Scientist: Which surface does this minibinder cover on its target, the transcriptional repressor NrdR from Actinobacillus pleuropneumoniae serotype 3? These are the sequences.

Target: MRCPFCAAEETKVVDSRLAADGYQIRRRRECTSCKERFTTFESAELVVPYVIKNNGNRVPSDANKLRVSLSRALEKRPVSADDLEKAISKIIIQLQSTGEREVPSKLVGSLAMDALKQLDKVAYIRFASVYLSFDDIEEFTKEIEKLRE

Starting binder: GRTYRLFRRRFSAKDNFLSDEEAVVFPLVLREGDAVVRFLLHINPERKILILYSVPSKNETELDKRKEREYAEAIVRVFRNNLGYEVEVRRV

Predicted complex (target, then binder):
Amino acid sequence: MRCPFCAAEETKVVDSRLAADGYQIRRRRECTSCKERFTTFESAELVVPYVIKNNGNRVPSDANKLRVSLSRALEKRPVSADDLEKAISKIIIQLQSTGEREVPSKLVGSLAMDALKQLDKVAYIRFASVYLSFDDIEEFTKEIEKLRE
Amino acid sequence: GRTYRLFRRRFSAKDNFLSDEEAVVFPLVLREGDAVVRFLLHINPERKILILYSVPSKNETELDKRKEREYAEAIVRVFRNNLGYEVEVRRV
Repeated sequence: MRCPFCAAEETKVVDSRLAADGYQIRRRRECTSCKERFTTFESAELVVPYVIKNNGNRVPSDANKLRVSLSRALEKRPVSADDLEKAISKIIIQLQSTGEREVPSKLVGSLAMDALKQLDKVAYIRFASVYLSFDDIEEFTKEIEKLRE
Repeated sequence: GRTYRLFRRRFSAKDNFLSDEEAVVFPLVLREGDAVVRFLLHINPERKILILYSVPSKNETELDKRKEREYAEAIVRVFRNNLGYEVEVRRV
């Protein structure tokens, strides 16, 4: 890590301790050149990535858009609001777990499909019929075949 | 969409289409090159019944008709074999 005082490229850690109820690591660092000491904090960066649409546009991930899309697929299906919200939260966590700043829209759709497969098979089929662009019938039939699993 | 609305109007009073609270109804549009094939899926998941309606396009070609038959057969196969559904095909 670069020294903030003299811009030397090397600083060393001289102390490390947990902070913020274990969610952060507080470190004391010393510059090997100018001997100045400073404190750094390390925390998880939970970034919800941008979605790259097919036209190349970047949009932020949006839990409300997911909710609207999944709710449409689940219309008339016996799935509780709590189970829907848990599924949305799981998709967001999965996107965060990639560690990527940007993800293709295809990944978001795939995660939504996986969630619907666990929630309701008919909703899965309905979502696939709207969300996926099929070049031929074989792509549709492949998605239905996954429901046996 | 327009296809779904027209289809519902044609069948709603006769087949109890709108009153089937157990049924899930949605369109499926399949595009391959210049061919466009449209279906309406009427699924009763409790009874495991699919009614597959084919919906002809305004300017339906012989290629469209051939793709319709191929696609209907594939849909019937996966619903019967993979999901255990009884399937009936109807042409609008």

Colleague: It covers a largely hydrophobic face on helices near the target's C-terminus, from Val122 to Leu147, bordered by charged loops. The binder meets it mainly with its first strand and second helix. All the structures here, and every rise or fall in binding, are computed predictions that no measurement has confirmed.

Scientist: What does Glu32Lys do, on the binder's first strand?

Colleague: Predicted binding is stronger than in the starting design. The glutamate only grazes the target's Asp135 and Asp136, whereas lysine rests against Asp136 and forms a salt bridge with it. Replacing a negative charge with a positive one beside this acidic loop probably explains the gain. This variant becomes the current lead.

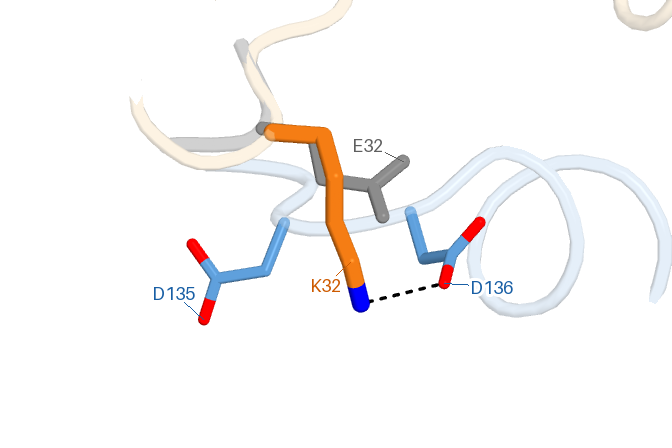
Glu32Lys beside the target's Asp135 and Asp136, with the old side chain in gray, the new one in orange and target residues in blue. Dashes in these pictures mark polar contacts in a single prediction; the text goes by what most predictions agree on, which may be fewer bonds.

Scientist: And Phe26Tyr, on the same strand?

Colleague: That gives a large predicted loss. Phenylalanine lies against the target's Ile125, Arg126 and Ser129, but with tyrosine no reliable binding arrangement emerges. The added hydroxyl may be hard to accommodate there, though without a trustworthy structure that is a guess. Phe26 stays.

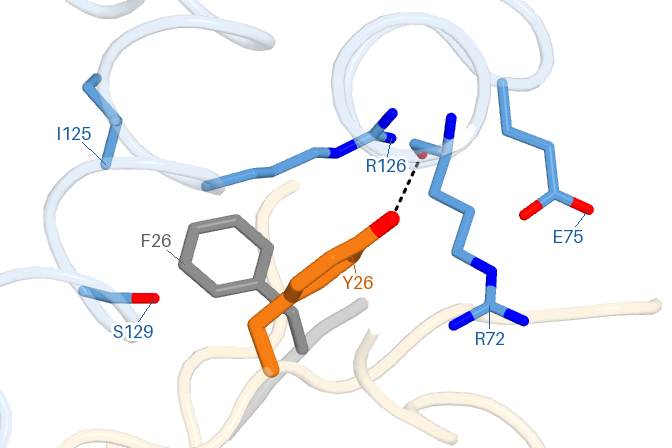
Phe26Tyr with the target's Ile125, Arg126 and Ser129.

Scientist: How does Tyr71Leu fare, in the second helix?

Colleague: Predicted binding is much weaker. Tyrosine packs against the target's Ile137. Leucine reaches Phe140 and Thr141 as well, but the binder shifts: its Ala74 and Ile75 lose Ile137, and Ile75 also loses Phe140. The aromatic ring may help seat the helix, so it stays. One residue can gain neighbors while the interface as a whole suffers.

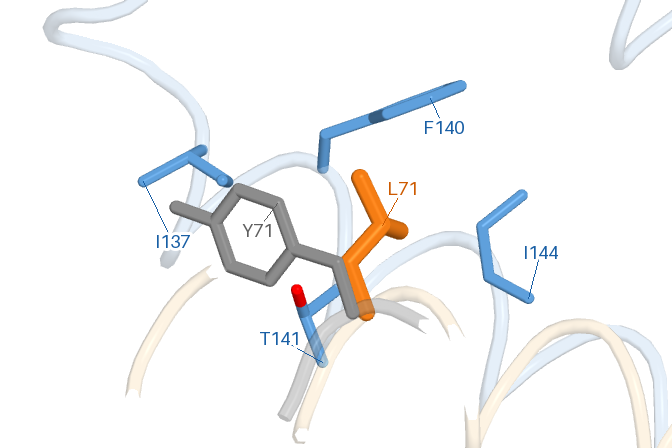
Tyr71Leu near the target's Ile137, Phe140 and Thr141, with the old binder laid onto the new pose.

Scientist: What about Leu30Tyr, on the first strand?

Colleague: It brings a predicted loss. Leucine contacts the target's Phe134, and tyrosine adds Ile137 and Phe140. Meanwhile the binder's Ile75 and Phe79 both lose Phe140. The bulky ring may displace existing packing, and new contacts elsewhere, including a salt bridge from binder Lys48 to target Glu149, apparently don't compensate. The change is dropped.

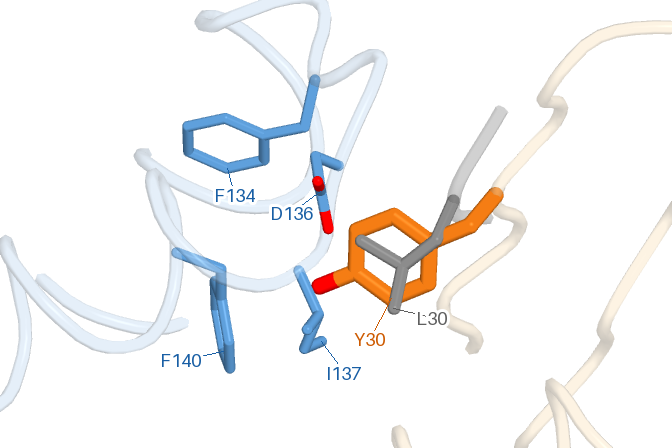
Leu30Tyr among the target's Phe134, Asp136, Ile137 and Phe140.

Scientist: What happens with Asn82Asp, in the second helix?

Colleague: Predicted binding is about the same. Asparagine sits against the target's Glu145. Aspartate forms a salt bridge with the target's Arg148, but also puts a negative charge close to Glu145. Attraction and repulsion plausibly cancel, and the current lead keeps asparagine.

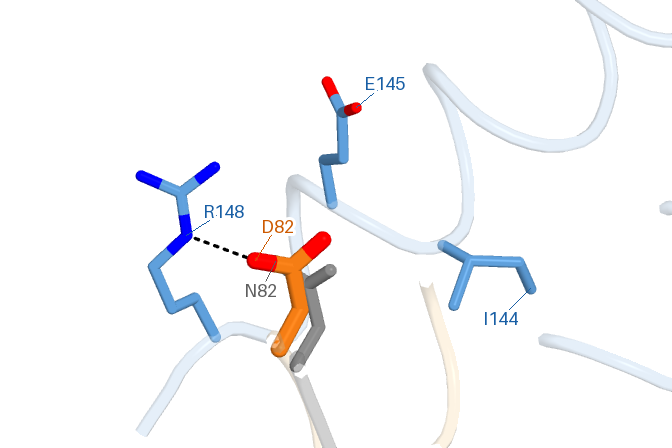
Asn82Asp with the target's Ile144, Glu145 and Arg148.

Scientist: And Phe79Tyr, a turn back along that helix?

Colleague: The predicted loss is large. Phenylalanine fits against the target's Ile125 and Phe140, while the tyrosine variant can't be placed on the target with confidence. Burying a hydroxyl among hydrophobic side chains without a hydrogen-bond partner is costly, which could be the reason. Phe79 is retained.

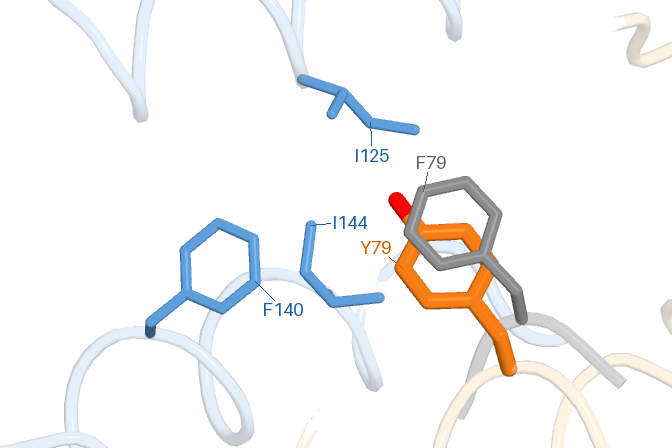
Phe79Tyr with the target's Ile125, Phe140 and Ile144.

Scientist: Next door, what does Val78Ala do?

Colleague: It yields a predicted gain. Alanine keeps valine's contacts with the target's Thr141 and Ile144, and the binder's Phe79 and Asn82 now reach Ile144 too. A smaller side chain may let the helices settle closer, and alanine also suits a helix better than valine does. The current lead now carries Lys32 and Ala78.

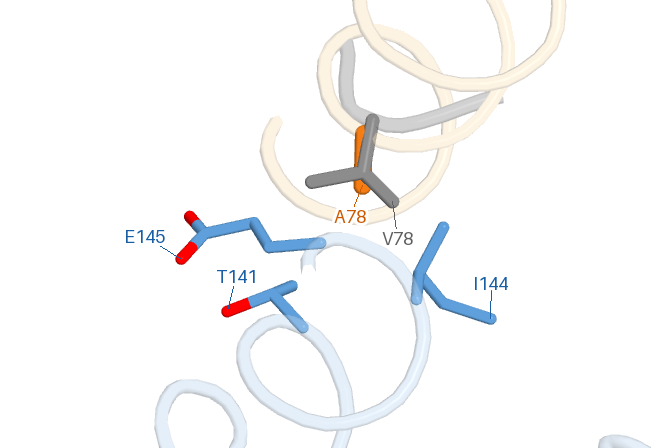
Val78Ala facing the target's Thr141, Ile144 and Glu145.

Scientist: With Ala78 in place, how does Asn82Asp fare?

Colleague: Again, predicted binding is essentially unchanged. Asparagine now touches the target's Ile144, Glu145 and Arg148. Aspartate makes the salt bridge with Arg148 and stays against Glu145, but gives up Ile144. That looks like another even trade, so Asn82 remains.

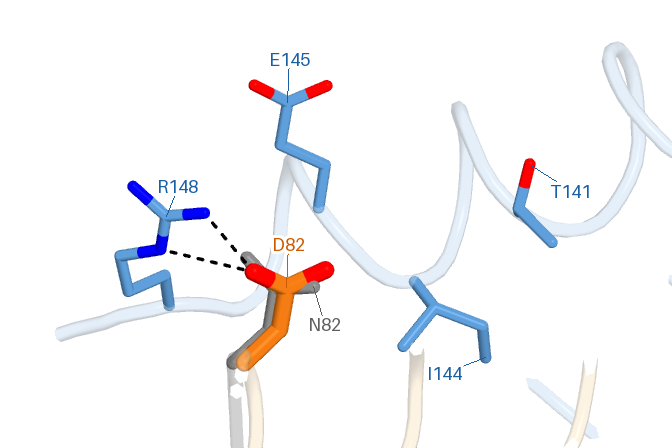
Asn82Asp in the Ala78 binder, near the target's Ile144, Glu145 and Arg148.

Scientist: Back on the first strand, what about Phe26Trp?

Colleague: There is no clear predicted gain or loss. Tryptophan keeps the target's Arg126, trades packing on Ile125 and Ser129 for Arg72, Ala73 and Val130, and hydrogen-bonds to Ser129 and the Arg126 backbone. Losses elsewhere, including binder Val24 against target Val122, may offset this. Since a bigger ring is tolerated, size alone can't explain the tyrosine result. The current lead keeps Phe26.

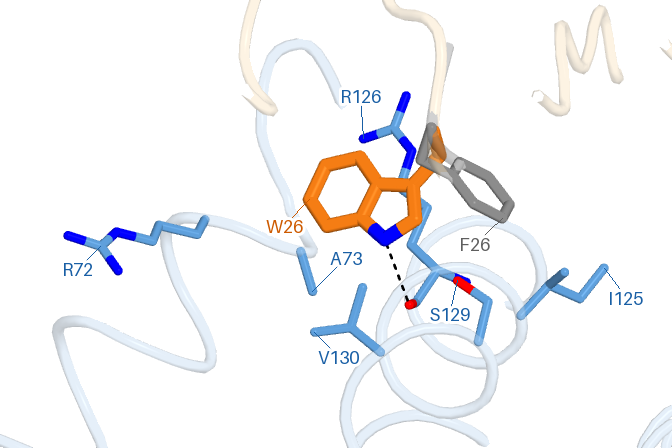
Phe26Trp with the target's Arg72, Ala73, Arg126, Ser129 and Val130.

Scientist: What does Tyr85Val do, in the loop after the second helix?

Colleague: Predicted binding holds level. Tyrosine only brushes the target's Val122, and valine has no consistent contact, so the ring seems to contribute little directly. The binder's first strand picks up contacts with the target's Arg126 and Val130, without evident benefit. The change isn't kept.

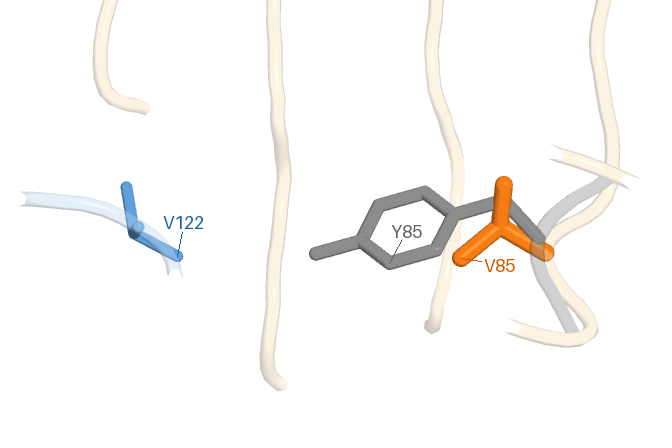
Tyr85Val near the target's Val122.

Scientist: And Tyr85Arg?

Colleague: Predicted binding is far weaker, and no dependable model of the complex emerges. Losing tyrosine's faint touch on the target's Val122 can't account for that, since valine loses it too. A long, charged side chain might disturb the binder's own packing, but the contacts don't settle it. Tyr85 stays.

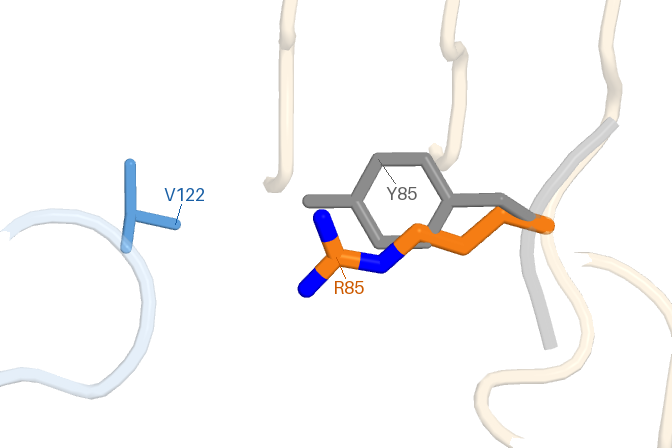
Tyr85Arg near the target's Val122.

Scientist: How about Leu30Ile, on the first strand?

Colleague: Here predicted binding is stronger. In the current lead, leucine touches the target's Phe134 and Ile137. Isoleucine keeps both and adds Asp136, while binder Val24 gains target Arg126. Isoleucine branches next to the backbone, which suits a strand, and it may fit this spot without tyrosine's bulk. Ile30 joins Lys32 and Ala78 in the current lead.

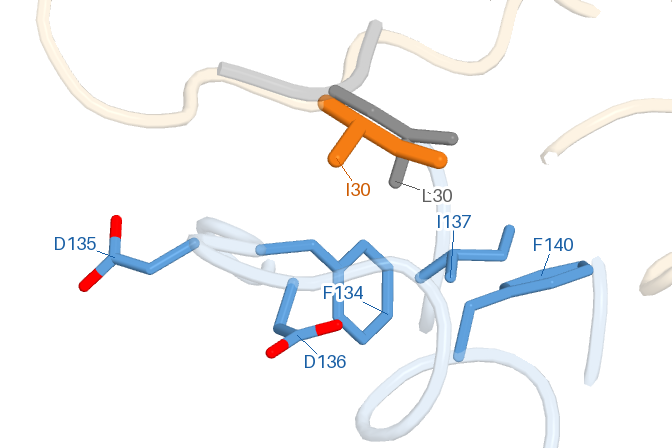
Leu30Ile against the target's Phe134, Asp136 and Ile137.

Scientist: And Arg31Lys, right beside it?

Colleague: Predicted binding hardly moves. Both residues make the same backbone-to-backbone hydrogen bond with the target's Phe134. That bond doesn't involve the side chain, and the positive charge is preserved, which probably explains the tolerance. Arg31 remains.

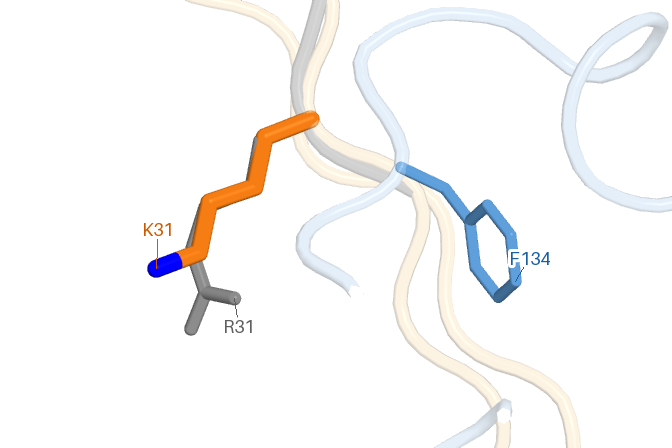
Arg31Lys beside the target's Phe134.

Scientist: What comes of Leu28Val, on that strand too?

Colleague: It is neutral for predicted binding. Leucine touches the target's Ser129, Phe134 and Phe140, and the shorter valine keeps only the two rings. Binder Lys32 gains packing on target Asp136, while binder Ala23 loses its backbone hydrogen bond to target Lys76. Covering the rings may be what matters most here. The current lead retains leucine.

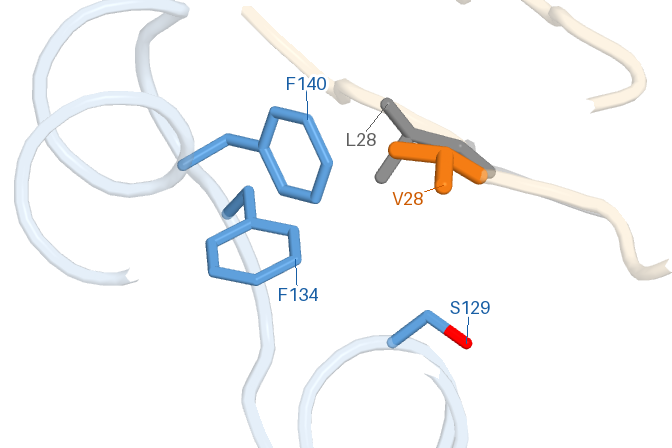
Leu28Val with the target's Ser129, Phe134 and Phe140.

Scientist: What about Val24Lys, near the start of the strand?

Colleague: Predicted binding is weaker. Valine nestles against the target's Val122 and Arg126, but lysine finds no stable partner. The binder's Ala23, Ile43 and Pro45 also lose contacts with the target's Lys76, Val122 and Arg77, respectively, although binder Asp20 gains a salt bridge to Lys76. A positive charge probably suits this hydrophobic spot, ringed by basic residues, poorly. Val24 stays.

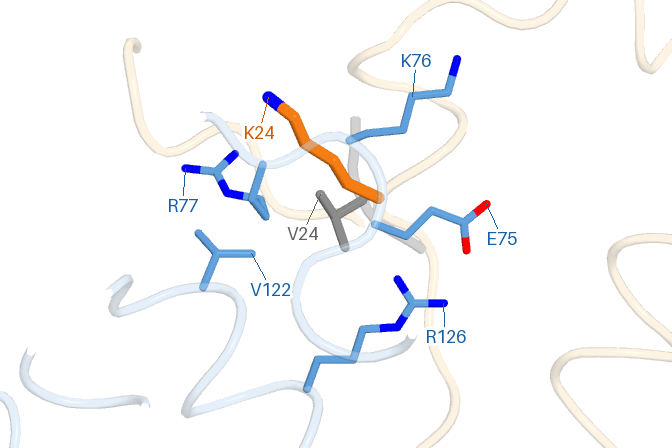
Val24Lys near the target's Lys76, Arg77, Val122 and Arg126.

Scientist: How does Ala74Ser fare, in the second helix?

Colleague: It makes no real difference to predicted binding. Alanine and serine both just skim the target's Ile137 and Thr141, so the added hydroxyl seems to have little to gain or disturb. Alanine is kept.

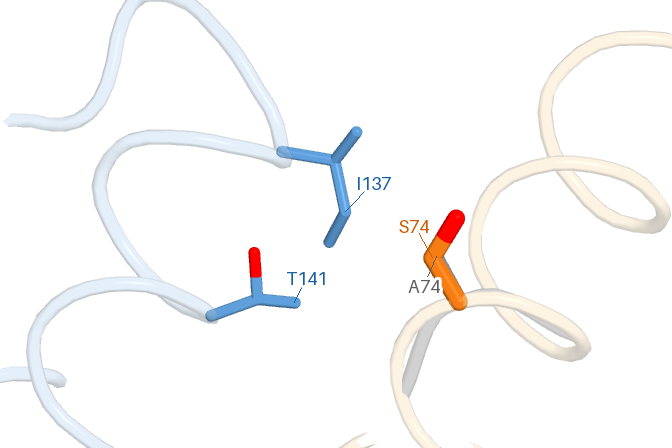
Ala74Ser near the target's Ile137 and Thr141.

Scientist: And Glu46Arg, in the loop after the second strand?

Colleague: Predicted binding stays much the same. Glutamate has only a glancing contact with the target's Arg77, and arginine makes no lasting one. The binder's Ala23 and Val24 lose the target's Lys76 and Val122, respectively, without apparent cost. This position is probably too peripheral for its charge to matter much, and Glu46 remains.

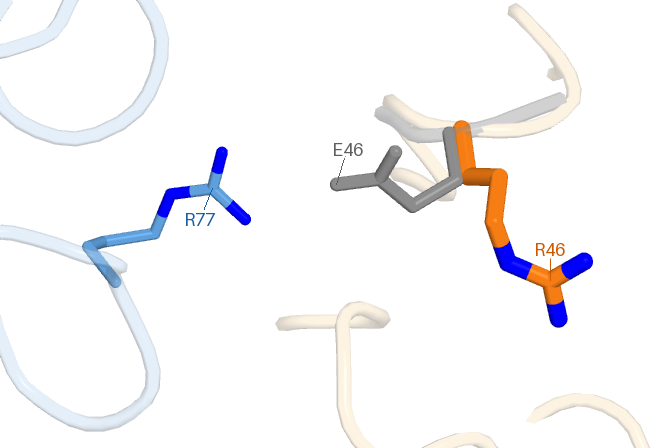
Glu46Arg near the target's Arg77.

Scientist: What does Phe26Asn do, on the first strand?

Colleague: The result is a predicted loss. Of phenylalanine's target partners, Ile125, Arg126 and Ser129, asparagine keeps only Arg126. The Ala23 and Val24 contacts with the target's Lys76 and Val122 go too, though binder Ile43 and Ala74 gain some packing. A small polar side chain probably can't cover the surface that phenylalanine or tryptophan does. Phe26 stays.

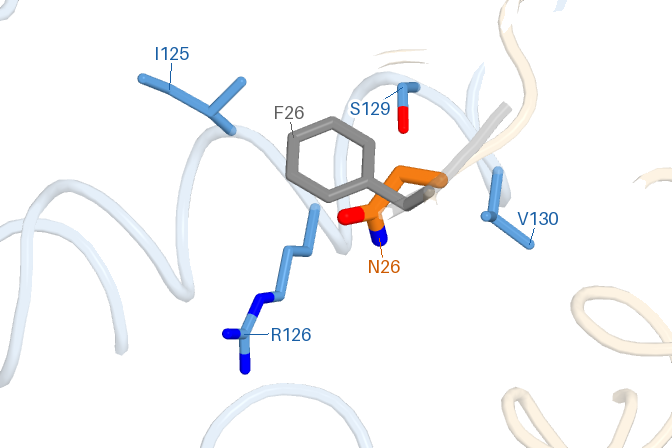
Phe26Asn with the target's Ile125, Arg126, Ser129 and Val130.

Scientist: So which design is best overall?

Colleague: The one combining Glu32Lys, Val78Ala and Leu30Ile. Its predicted binding is much stronger than the starting design's, and its interface is modelled with confidence.

Final binder: GRTYRLFRRRFSAKDNFLSDEEAVVFPLVIRKGDAVVRFLLHINPERKILILYSVPSKNETELDKRKEREYAEAIVRAFRNNLGYEVEVRRV

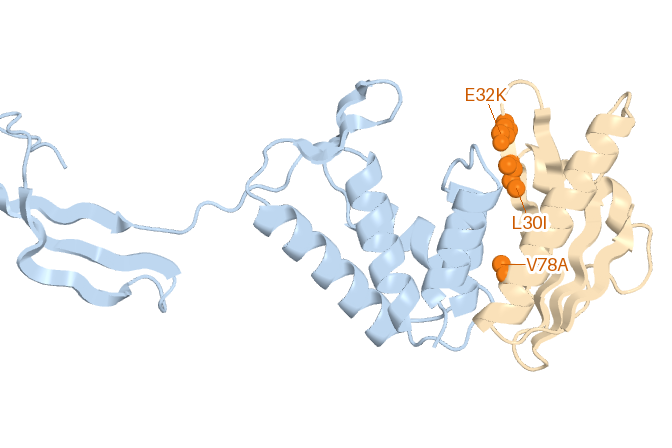
The whole final complex, with the target in pale blue, the binder in pale orange and the side chains that differ from the start as orange spheres.

Scientist: What does this target want from a binder, then?

Colleague: The predictions favor close hydrophobic packing with a well-placed charge at the edge. On the binder's first strand, that means valine at 24 against the target's Val122, phenylalanine or tryptophan at 26 by Arg126, leucine or valine at 28 over Phe134 and Phe140, and isoleucine at 30 by Phe134 and Ile137. The backbone at 31 bonds to the target's Phe134, and lysine at 32 pairs with its Asp136.

On the binder's second helix, they favor tyrosine at 71 against the target's Ile137, a small alanine at 78 facing Thr141 and Ile144, and phenylalanine at 79 among Ile125, Phe140 and Ile144. The binder's Ile43, Pro45, Ile75 and Leu83 add packing, though no variant changes them.

The predictions argue against tyrosine at binder positions 26, 30 and 79, asparagine at 26, leucine at 71, lysine at 24 and arginine at 85. Extra contacts alone are no guide: they may bring nothing when they displace existing packing or, as with aspartate at 82, put a charge beside a like one.